Biochemist: The target is a helix-turn-helix domain containing protein from the Bacillus cereus group.

Target sequence: MDKMLQNLIHNKSDLRKIAILQILIDANEIVSSNDIARKLNYTNRTIINDISDLKTQLPDNWYIKSITSKGYKLKKPLIENASIVIKEYLINSALYNILLAIFEGKYYGLEKWSQLLFLNRTSLRKQLTAFKKTLEIFKLDWDYKNVQLIGEELNIRHFYCVFFSQCKGTS

Starting binder sequence: MSRLDRIKAKYPEPPPSASPPLREFWEFMLKRAEEARDNPNATPEERAEAYGHLRSFSEFLASRA

A model of the two together, with the target as the first chain:
Amino acid sequence: MDKMLQNLIHNKSDLRKIAILQILIDANEIVSSNDIARKLNYTNRTIINDISDLKTQLPDNWYIKSITSKGYKLKKPLIENASIVIKEYLINSALYNILLAIFEGKYYGLEKWSQLLFLNRTSLRKQLTAFKKTLEIFKLDWDYKNVQLIGEELNIRHFYCVFFSQCKGTS
Amino acid sequence: MSRLDRIKAKYPEPPPSASPPLREFWEFMLKRAEEARDNPNATPEERAEAYGHLRSFSEFLASRA
Repeated sequence: MDKMLQNLIHNKSDLRKIAILQILIDANEIVSSNDIARKLNYTNRTIINDISDLKTQLPDNWYIKSITSKGYKLKKPLIENASIVIKEYLINSALYNILLAIFEGKYYGLEKWSQLLFLNRTSLRKQLTAFKKTLEIFKLDWDYKNVQLIGEELNIRHFYCVFFSQCKGTS
Repeated sequence: MSRLDRIKAKYPEPPPSASPPLREFWEFMLKRAEEARDNPNATPEERAEAYGHLRSFSEFLASRA
């Protein structure tokens, strides 16, 4: 999964679930929870719990079959891929929604963003601060008074080229 | 059919409902791709990046239409 996409999806459980789905898609066969846990460097129980959550969150016609004592197999429409699930997590990302709004000229303070996104101000600030390393690659930073990008216009445009390239297909 | 018309057929213009910043950015990406196409010093990778970005943004716009 692309690095900017990982940094936009704040929730580590969501990132782990995406990684689990990708392993199941790539294998296209039964994969044990132990193998998934080893590959992702998590506990077997964590992977089992994530798959349980995934089973309730999958798109229509996606199905994870649990095969007792062997593992899990994903069934999905042939033409669909992990991007459908990634879009659902991305649409709910605070950073993604803020960066889209900034792109469209909407600049709000932390308080208003907290209200619009239903996210407390401390959590919102943590997500913005964690994303600074990604912005620094593009020679950009945050203005926290009105949540906005600081930097040269061409660097802002380059950031959004990459942003839309790695977030493509979000509907 | 002009080169621009062929590009627009593959990389559709933003819908009429697209905000001015979205339309302006599509135009920026189109211009960037045309400049890469026409620059004899551009590497194949630079051209592919410019067109890849335009394609991805056109798909983004289509998904929101």

Structural biologist: Every structure and outcome here is a computed prediction, and no affinity has been measured.

Biochemist: Does Arg64Lys make the modelled association less stable?

Structural biologist: No, predicted stability is about the same, so the starting design stays. This swaps one positive side chain for another in the binder's third helix. Neither version docks convincingly, so there are no reliable contacts to compare.

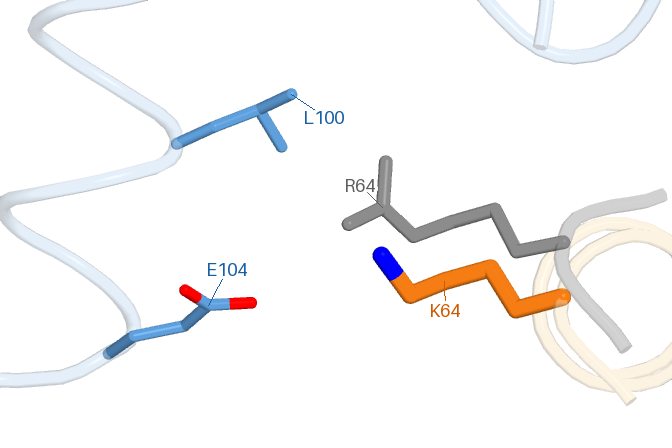
Arg64Lys near target Leu100 and Glu104, with the old side chain gray, the new one orange and target residues blue. Only one of the repeated predictions is pictured each time, with dashes for its possible hydrogen bonds; the text follows the consensus of the predictions, so the two can differ.

Biochemist: What is the predicted effect of Ser63His on complex formation?

Structural biologist: Complex formation is predicted to be favoured, making this the best design so far. The binder now has a credible placement, with His63, in the third helix, brushing target Ser171. So light a contact hardly explains the gain.

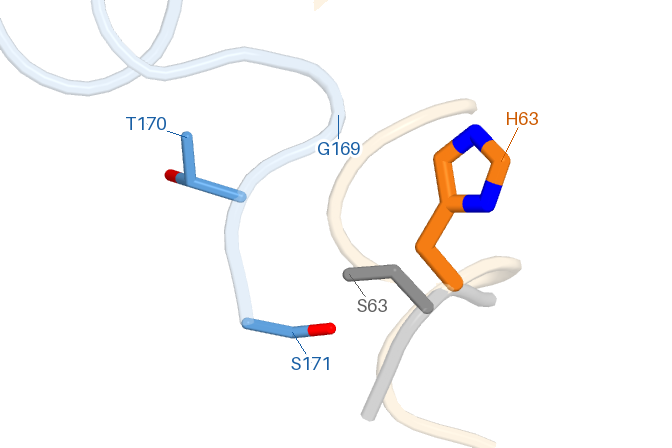
Ser63His with target Gly169, Thr170 and Ser171.

Biochemist: Does Phe25Asp weaken or strengthen the modelled grip?

Structural biologist: It greatly weakens the predicted grip, so Phe25 stays. From the binder's second helix, that ring lies against target Phe103, Arg157, Tyr160, Cys161 and Phe164. With aspartate, no reliable docking remains, probably because a small, charged group suits this largely hydrophobic patch poorly.

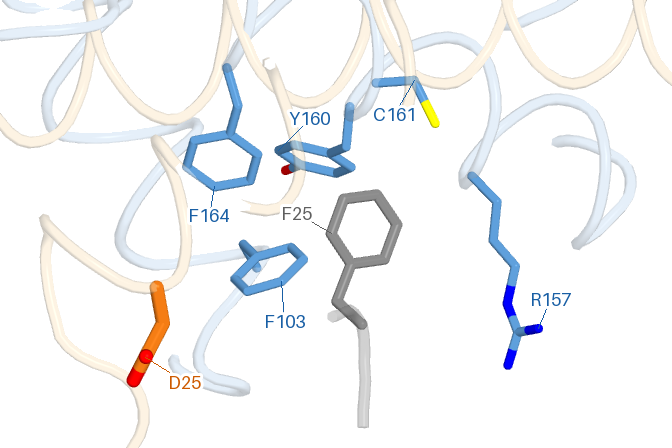
Phe25Asp laid onto the earlier design's pose, with target Phe103, Arg157, Tyr160, Cys161 and Phe164.

Biochemist: Is the effect of Phe28Leu on computed affinity positive, negative or null?

Structural biologist: Strongly negative in the prediction, and we keep Phe28. It sits a helical turn beyond Phe25 and rests on target Arg157, whereas the leucine variant has no dependable placement. A flat aromatic face may suit arginine in a way leucine cannot.

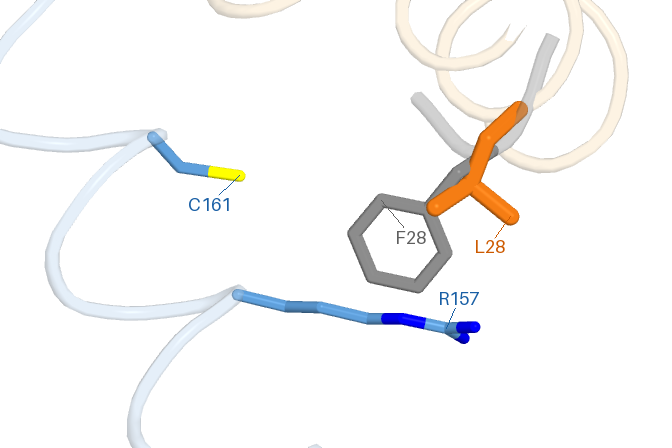
Phe28Leu with target Arg157 and Cys161.

Biochemist: Any predicted binding penalty from Phe57Ile?

Structural biologist: Yes, a penalty is predicted, so it is dropped. Phe57, in the binder's third helix, meets target Phe164, and with isoleucine the docking becomes uncertain. Isoleucine is hydrophobic too, which suggests that the ring's shape matters.

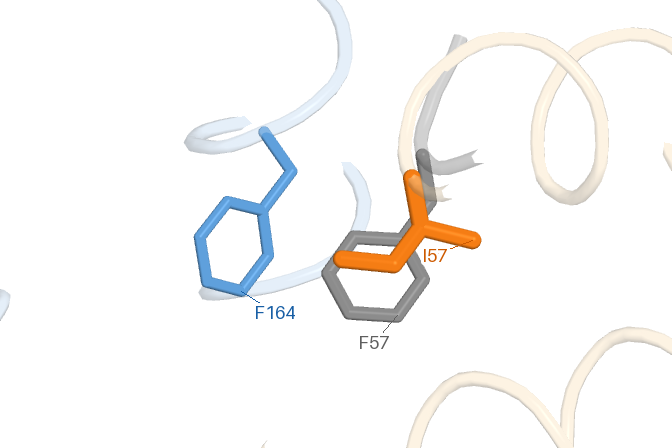
Phe57Ile with target Phe164.

Biochemist: Is Phe57Met expected to increase affinity?

Structural biologist: No, a decrease is expected, and Phe57 stays. Again a defined contact with target Phe164 gives way to an uncertain placement. Methionine is longer and more flexible than isoleucine, but apparently cannot replace the meeting of two rings either.

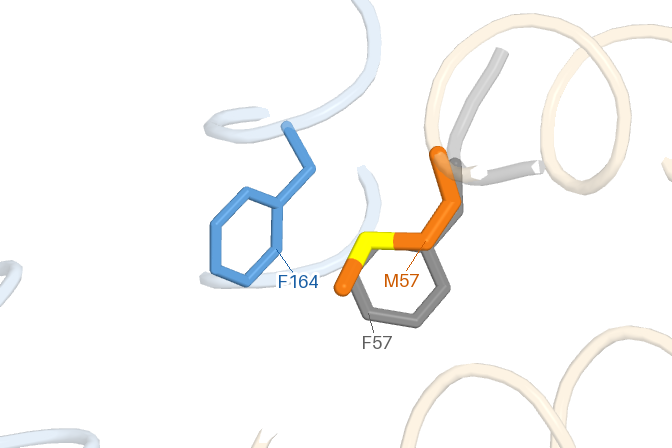
Phe57Met with target Phe164.

Biochemist: Does Phe25Ile make the modelled association less stable?

Structural biologist: Yes, it is predicted to be much less stable, so we leave it. The binder no longer settles convincingly on the patch around target Phe103, Tyr160 and Phe164. Since isoleucine is uncharged, aspartate's charge is unlikely to be the whole problem at this position.

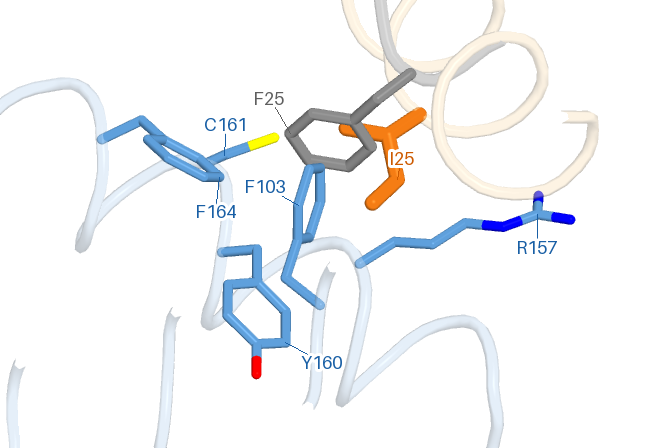
Phe25Ile with target Phe103, Arg157, Tyr160, Cys161 and Phe164.

Biochemist: How should Leu22Met affect complex formation?

Structural biologist: Complex formation is predicted to be strongly favoured, and this becomes the best design so far. Leu22, early in the binder's second helix, touches only target Phe103. Methionine keeps that contact and also reaches Glu104 and Phe164, plausibly because its unbranched chain extends farther across the surface.

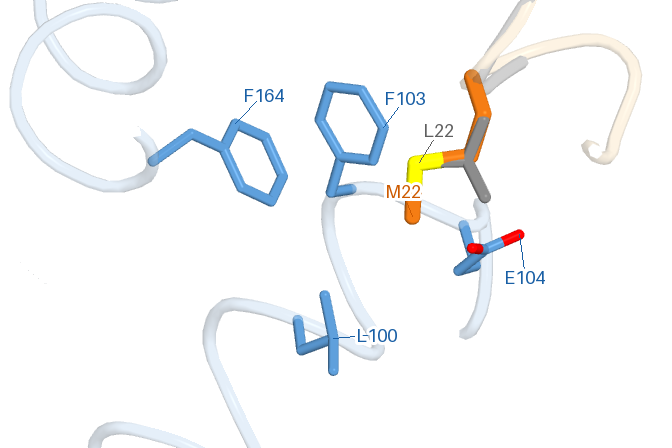
Leu22Met with target Leu100, Phe103, Glu104 and Phe164.

Biochemist: Would Phe57Leu loosen or tighten the modelled grip?

Structural biologist: It loosens the predicted grip considerably, so Phe57 remains. Leucine still contacts target Phe164, so the contacts alone don't explain the loss. With isoleucine and methionine also faring worse, I infer that this spot prefers an aromatic ring.

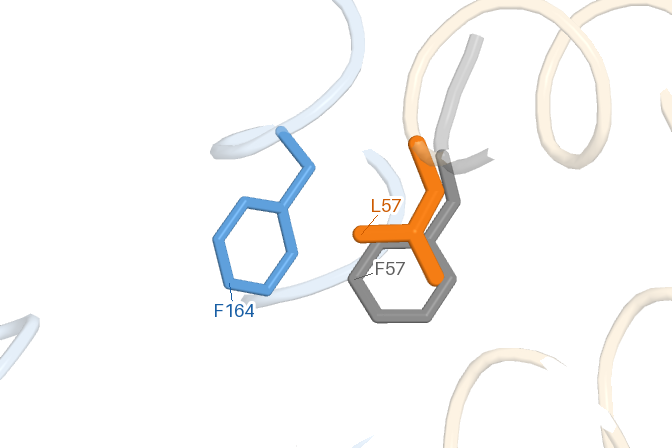
Phe57Leu with target Phe164.

Biochemist: Is the computed effect of the reversal His63Ser positive, negative or null?

Structural biologist: Null, by the prediction, and His63 stays. In this design histidine leans on target Gly169 and hydrogen-bonds to its backbone, while serine only skims Gly169, Thr170 and Ser171. With Met22 present, that bond appears dispensable.

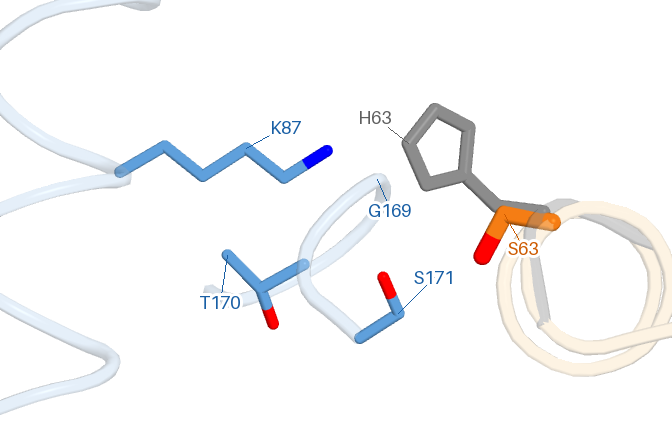
His63Ser with target Lys87, Gly169, Thr170 and Ser171.

Biochemist: Does Ser58Leu carry a predicted binding penalty?

Structural biologist: None; it's a predicted bonus, and the new best design so far. Neither residue at this third-helix position makes lasting contact with the target. Elsewhere, binder Ser56 gains a hydrogen bond to target Lys168, and binder Phe60 settles against target Tyr96 and Cys167, though binder Met22 loses target Glu104. Leucine favours helices more than serine does, so it may act indirectly by steadying this one.

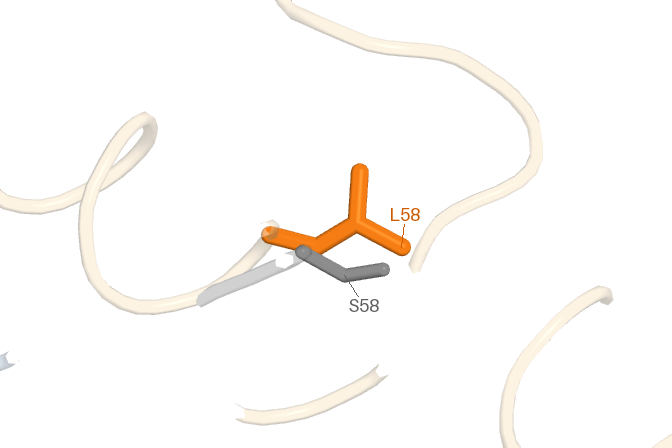
Ser58Leu, with no target residue close enough to be drawn.

Biochemist: With Leu58 in place, is His63Ser expected to increase affinity?

Structural biologist: No change is expected, so His63 is retained. Histidine now only grazes target Lys87, and serine grazes Lys87 and Gly169. Such faint, shifting contacts suggest a position on the rim of the interface.

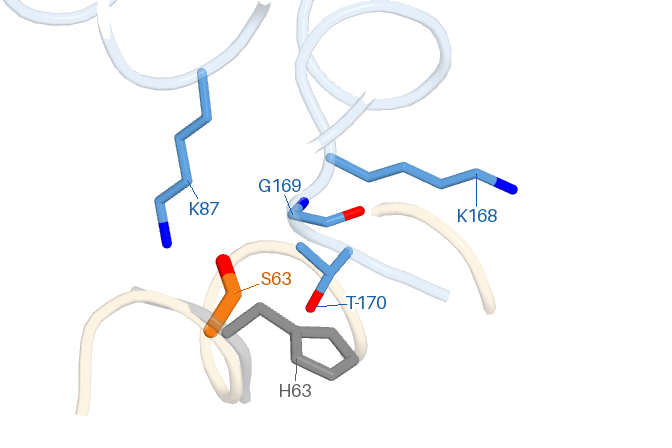
His63Ser with target Lys87, Lys168, Gly169 and Thr170.

Biochemist: Does Ser56Ile destabilise the modelled association?

Structural biologist: Yes, a large loss of stability is predicted, and Ser56 stays. Both side chains sit against target Ser165 and Lys168, but isoleucine has no hydroxyl, and the hydrogen bond to Lys168 disappears. Binder Phe60 also loses target Tyr96 and Cys167, so the added bulk may displace the third helix.

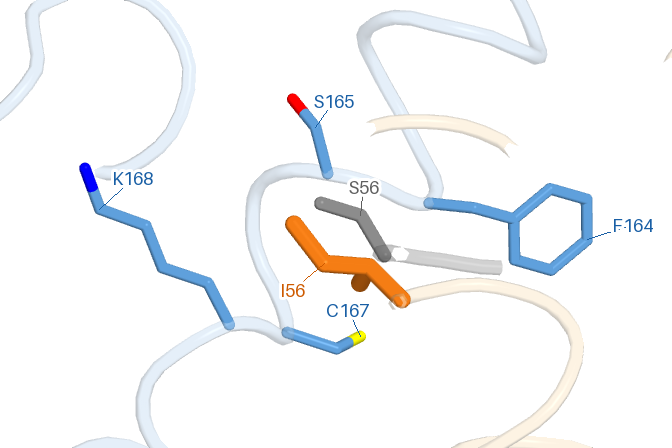
Ser56Ile with target Phe164, Ser165, Cys167 and Lys168.

Biochemist: What does the prediction say about Phe25Val and complex formation?

Structural biologist: Complex formation is predicted to be strongly disfavoured, so we keep phenylalanine. Even with Met22 and Leu58 present, the valine variant finds no trustworthy placement. Valine is probably too short to span the target surface from Phe103 to Arg157.

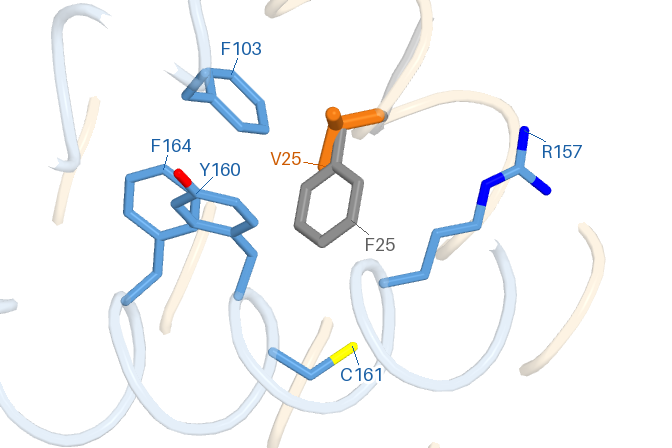
Phe25Val laid onto the earlier design's pose, with target Phe103, Arg157, Tyr160, Cys161 and Phe164.

Biochemist: Does Met22Trp weaken or strengthen the modelled grip?

Structural biologist: It strengthens the predicted grip, giving a new best design so far. Methionine by now touches only target Phe103. Tryptophan covers Phe103, Glu104 and Phe164 and hydrogen-bonds to Glu104, and its broad ring with an NH donor seems well matched to aromatics beside an acid. Binder Ser19 loses its own hydrogen bond to Glu104. Meanwhile binder Pro21 gains contact with target Phe103, binder Glu59 meets target Lys168, and the backbone of binder Phe60 hydrogen-bonds to target Ser171.

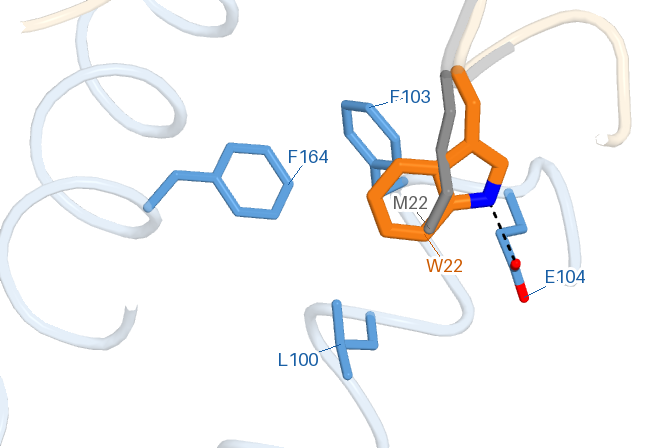
Met22Trp with target Leu100, Phe103, Glu104 and Phe164.

Biochemist: Is Phe25Ala positive, negative or null for computed affinity?

Structural biologist: The predicted effect is strongly negative, so it is discarded. Alanine keeps target Phe103 but loses Arg157, Tyr160, Cys161 and Phe164. Target Lys168 also loses its hydrogen bond with binder Ser56 and its salt bridge with binder Glu59. New contacts, binder Phe28 with target Cys161 and binder Arg64 with target Ser171, don't compensate. The ring seems to help position both helices.

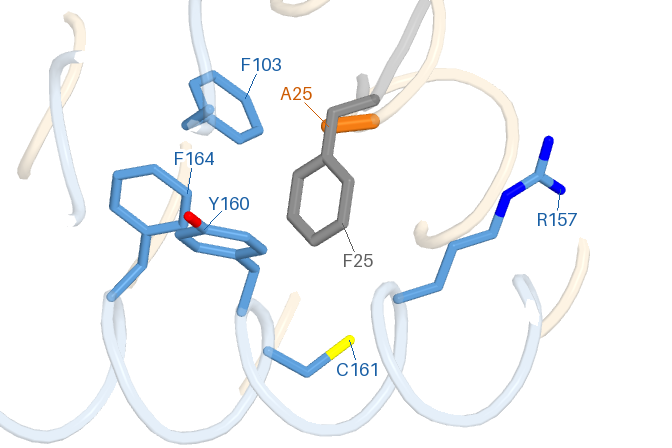
Phe25Ala with target Phe103, Arg157, Tyr160, Cys161 and Phe164.

Biochemist: Is there a predicted binding cost to Ser19Asn?

Structural biologist: Yes, a cost is predicted, and Ser19 stays. In the loop before the binder's second helix, serine lightly touches target Glu104, while asparagine makes no persistent contact. That small difference explains little, though the loop's shape might be affected.

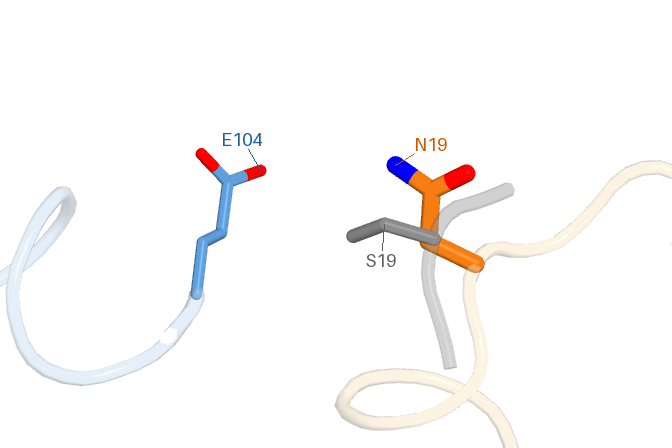
Ser19Asn with target Glu104.

Biochemist: Is Phe28Glu expected to raise affinity?

Structural biologist: No, a large decrease is expected, so Phe28 is kept. Its ring lies against target Leu154 and Arg157. Glutamate could in principle pair with arginine, yet the binder loses any clear placement. Together with the leucine result, this suggests a need for broad, flat packing.

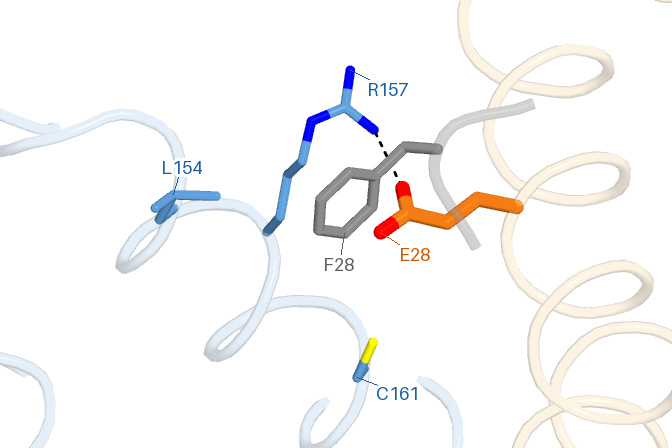
Phe28Glu with target Leu154, Arg157 and Cys161.

Biochemist: Which design comes out best overall?

Structural biologist: The one carrying Leu22Trp + Ser58Leu + Ser63His. It is predicted to bind far better than the start, with a confidently modelled interface.

Its sequence is: MSRLDRIKAKYPEPPPSASPPWREFWEFMLKRAEEARDNPNATPEERAEAYGHLRSFLEFLAHRA

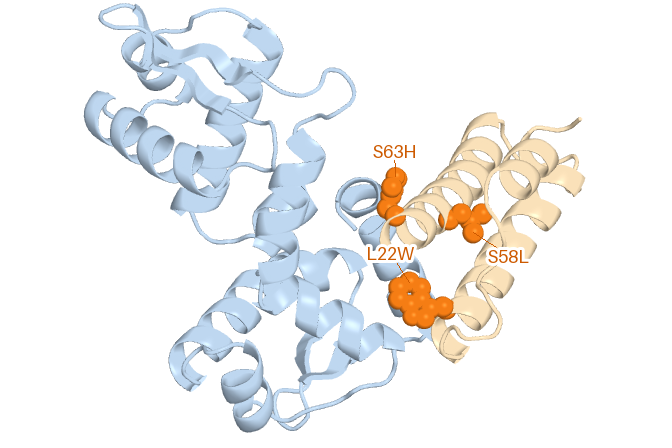
The whole final complex, with the target pale blue, the binder pale orange and side chains that differ from the start as orange spheres.

Biochemist: So what does this target want from a binder?

Structural biologist: The predictions favour aromatic side chains on two helices. Binder Phe25 is central, covering target Phe103, Arg157, Tyr160, Cys161 and Phe164. Binder Phe28 lies on target Leu154 and Arg157, and binder Phe57 on target Phe164. At binder position 22 they favour tryptophan, which reaches target Phe103 and Phe164 and hydrogen-bonds to Glu104. Binder Phe60 spreads over a patch including target Tyr96, Leu100 and Cys167, though no step tests it.

Around that core they favour polar partners: a small hydrogen-bonding serine at binder position 56 for target Lys168, with untested support from the salt bridge between that lysine and binder Glu59. Binder Arg64 pairs with target Glu104, and binder His63 hydrogen-bonds to the Lys168 backbone, although serine does about as well at 63 once Met22 is present. Away from direct contact, leucine is preferred to serine at binder position 58.

The predictions argue against asparagine at binder position 19, bulky isoleucine at 56 and, above all, giving up the rings at 25, 28 and 57, even for other hydrophobic side chains.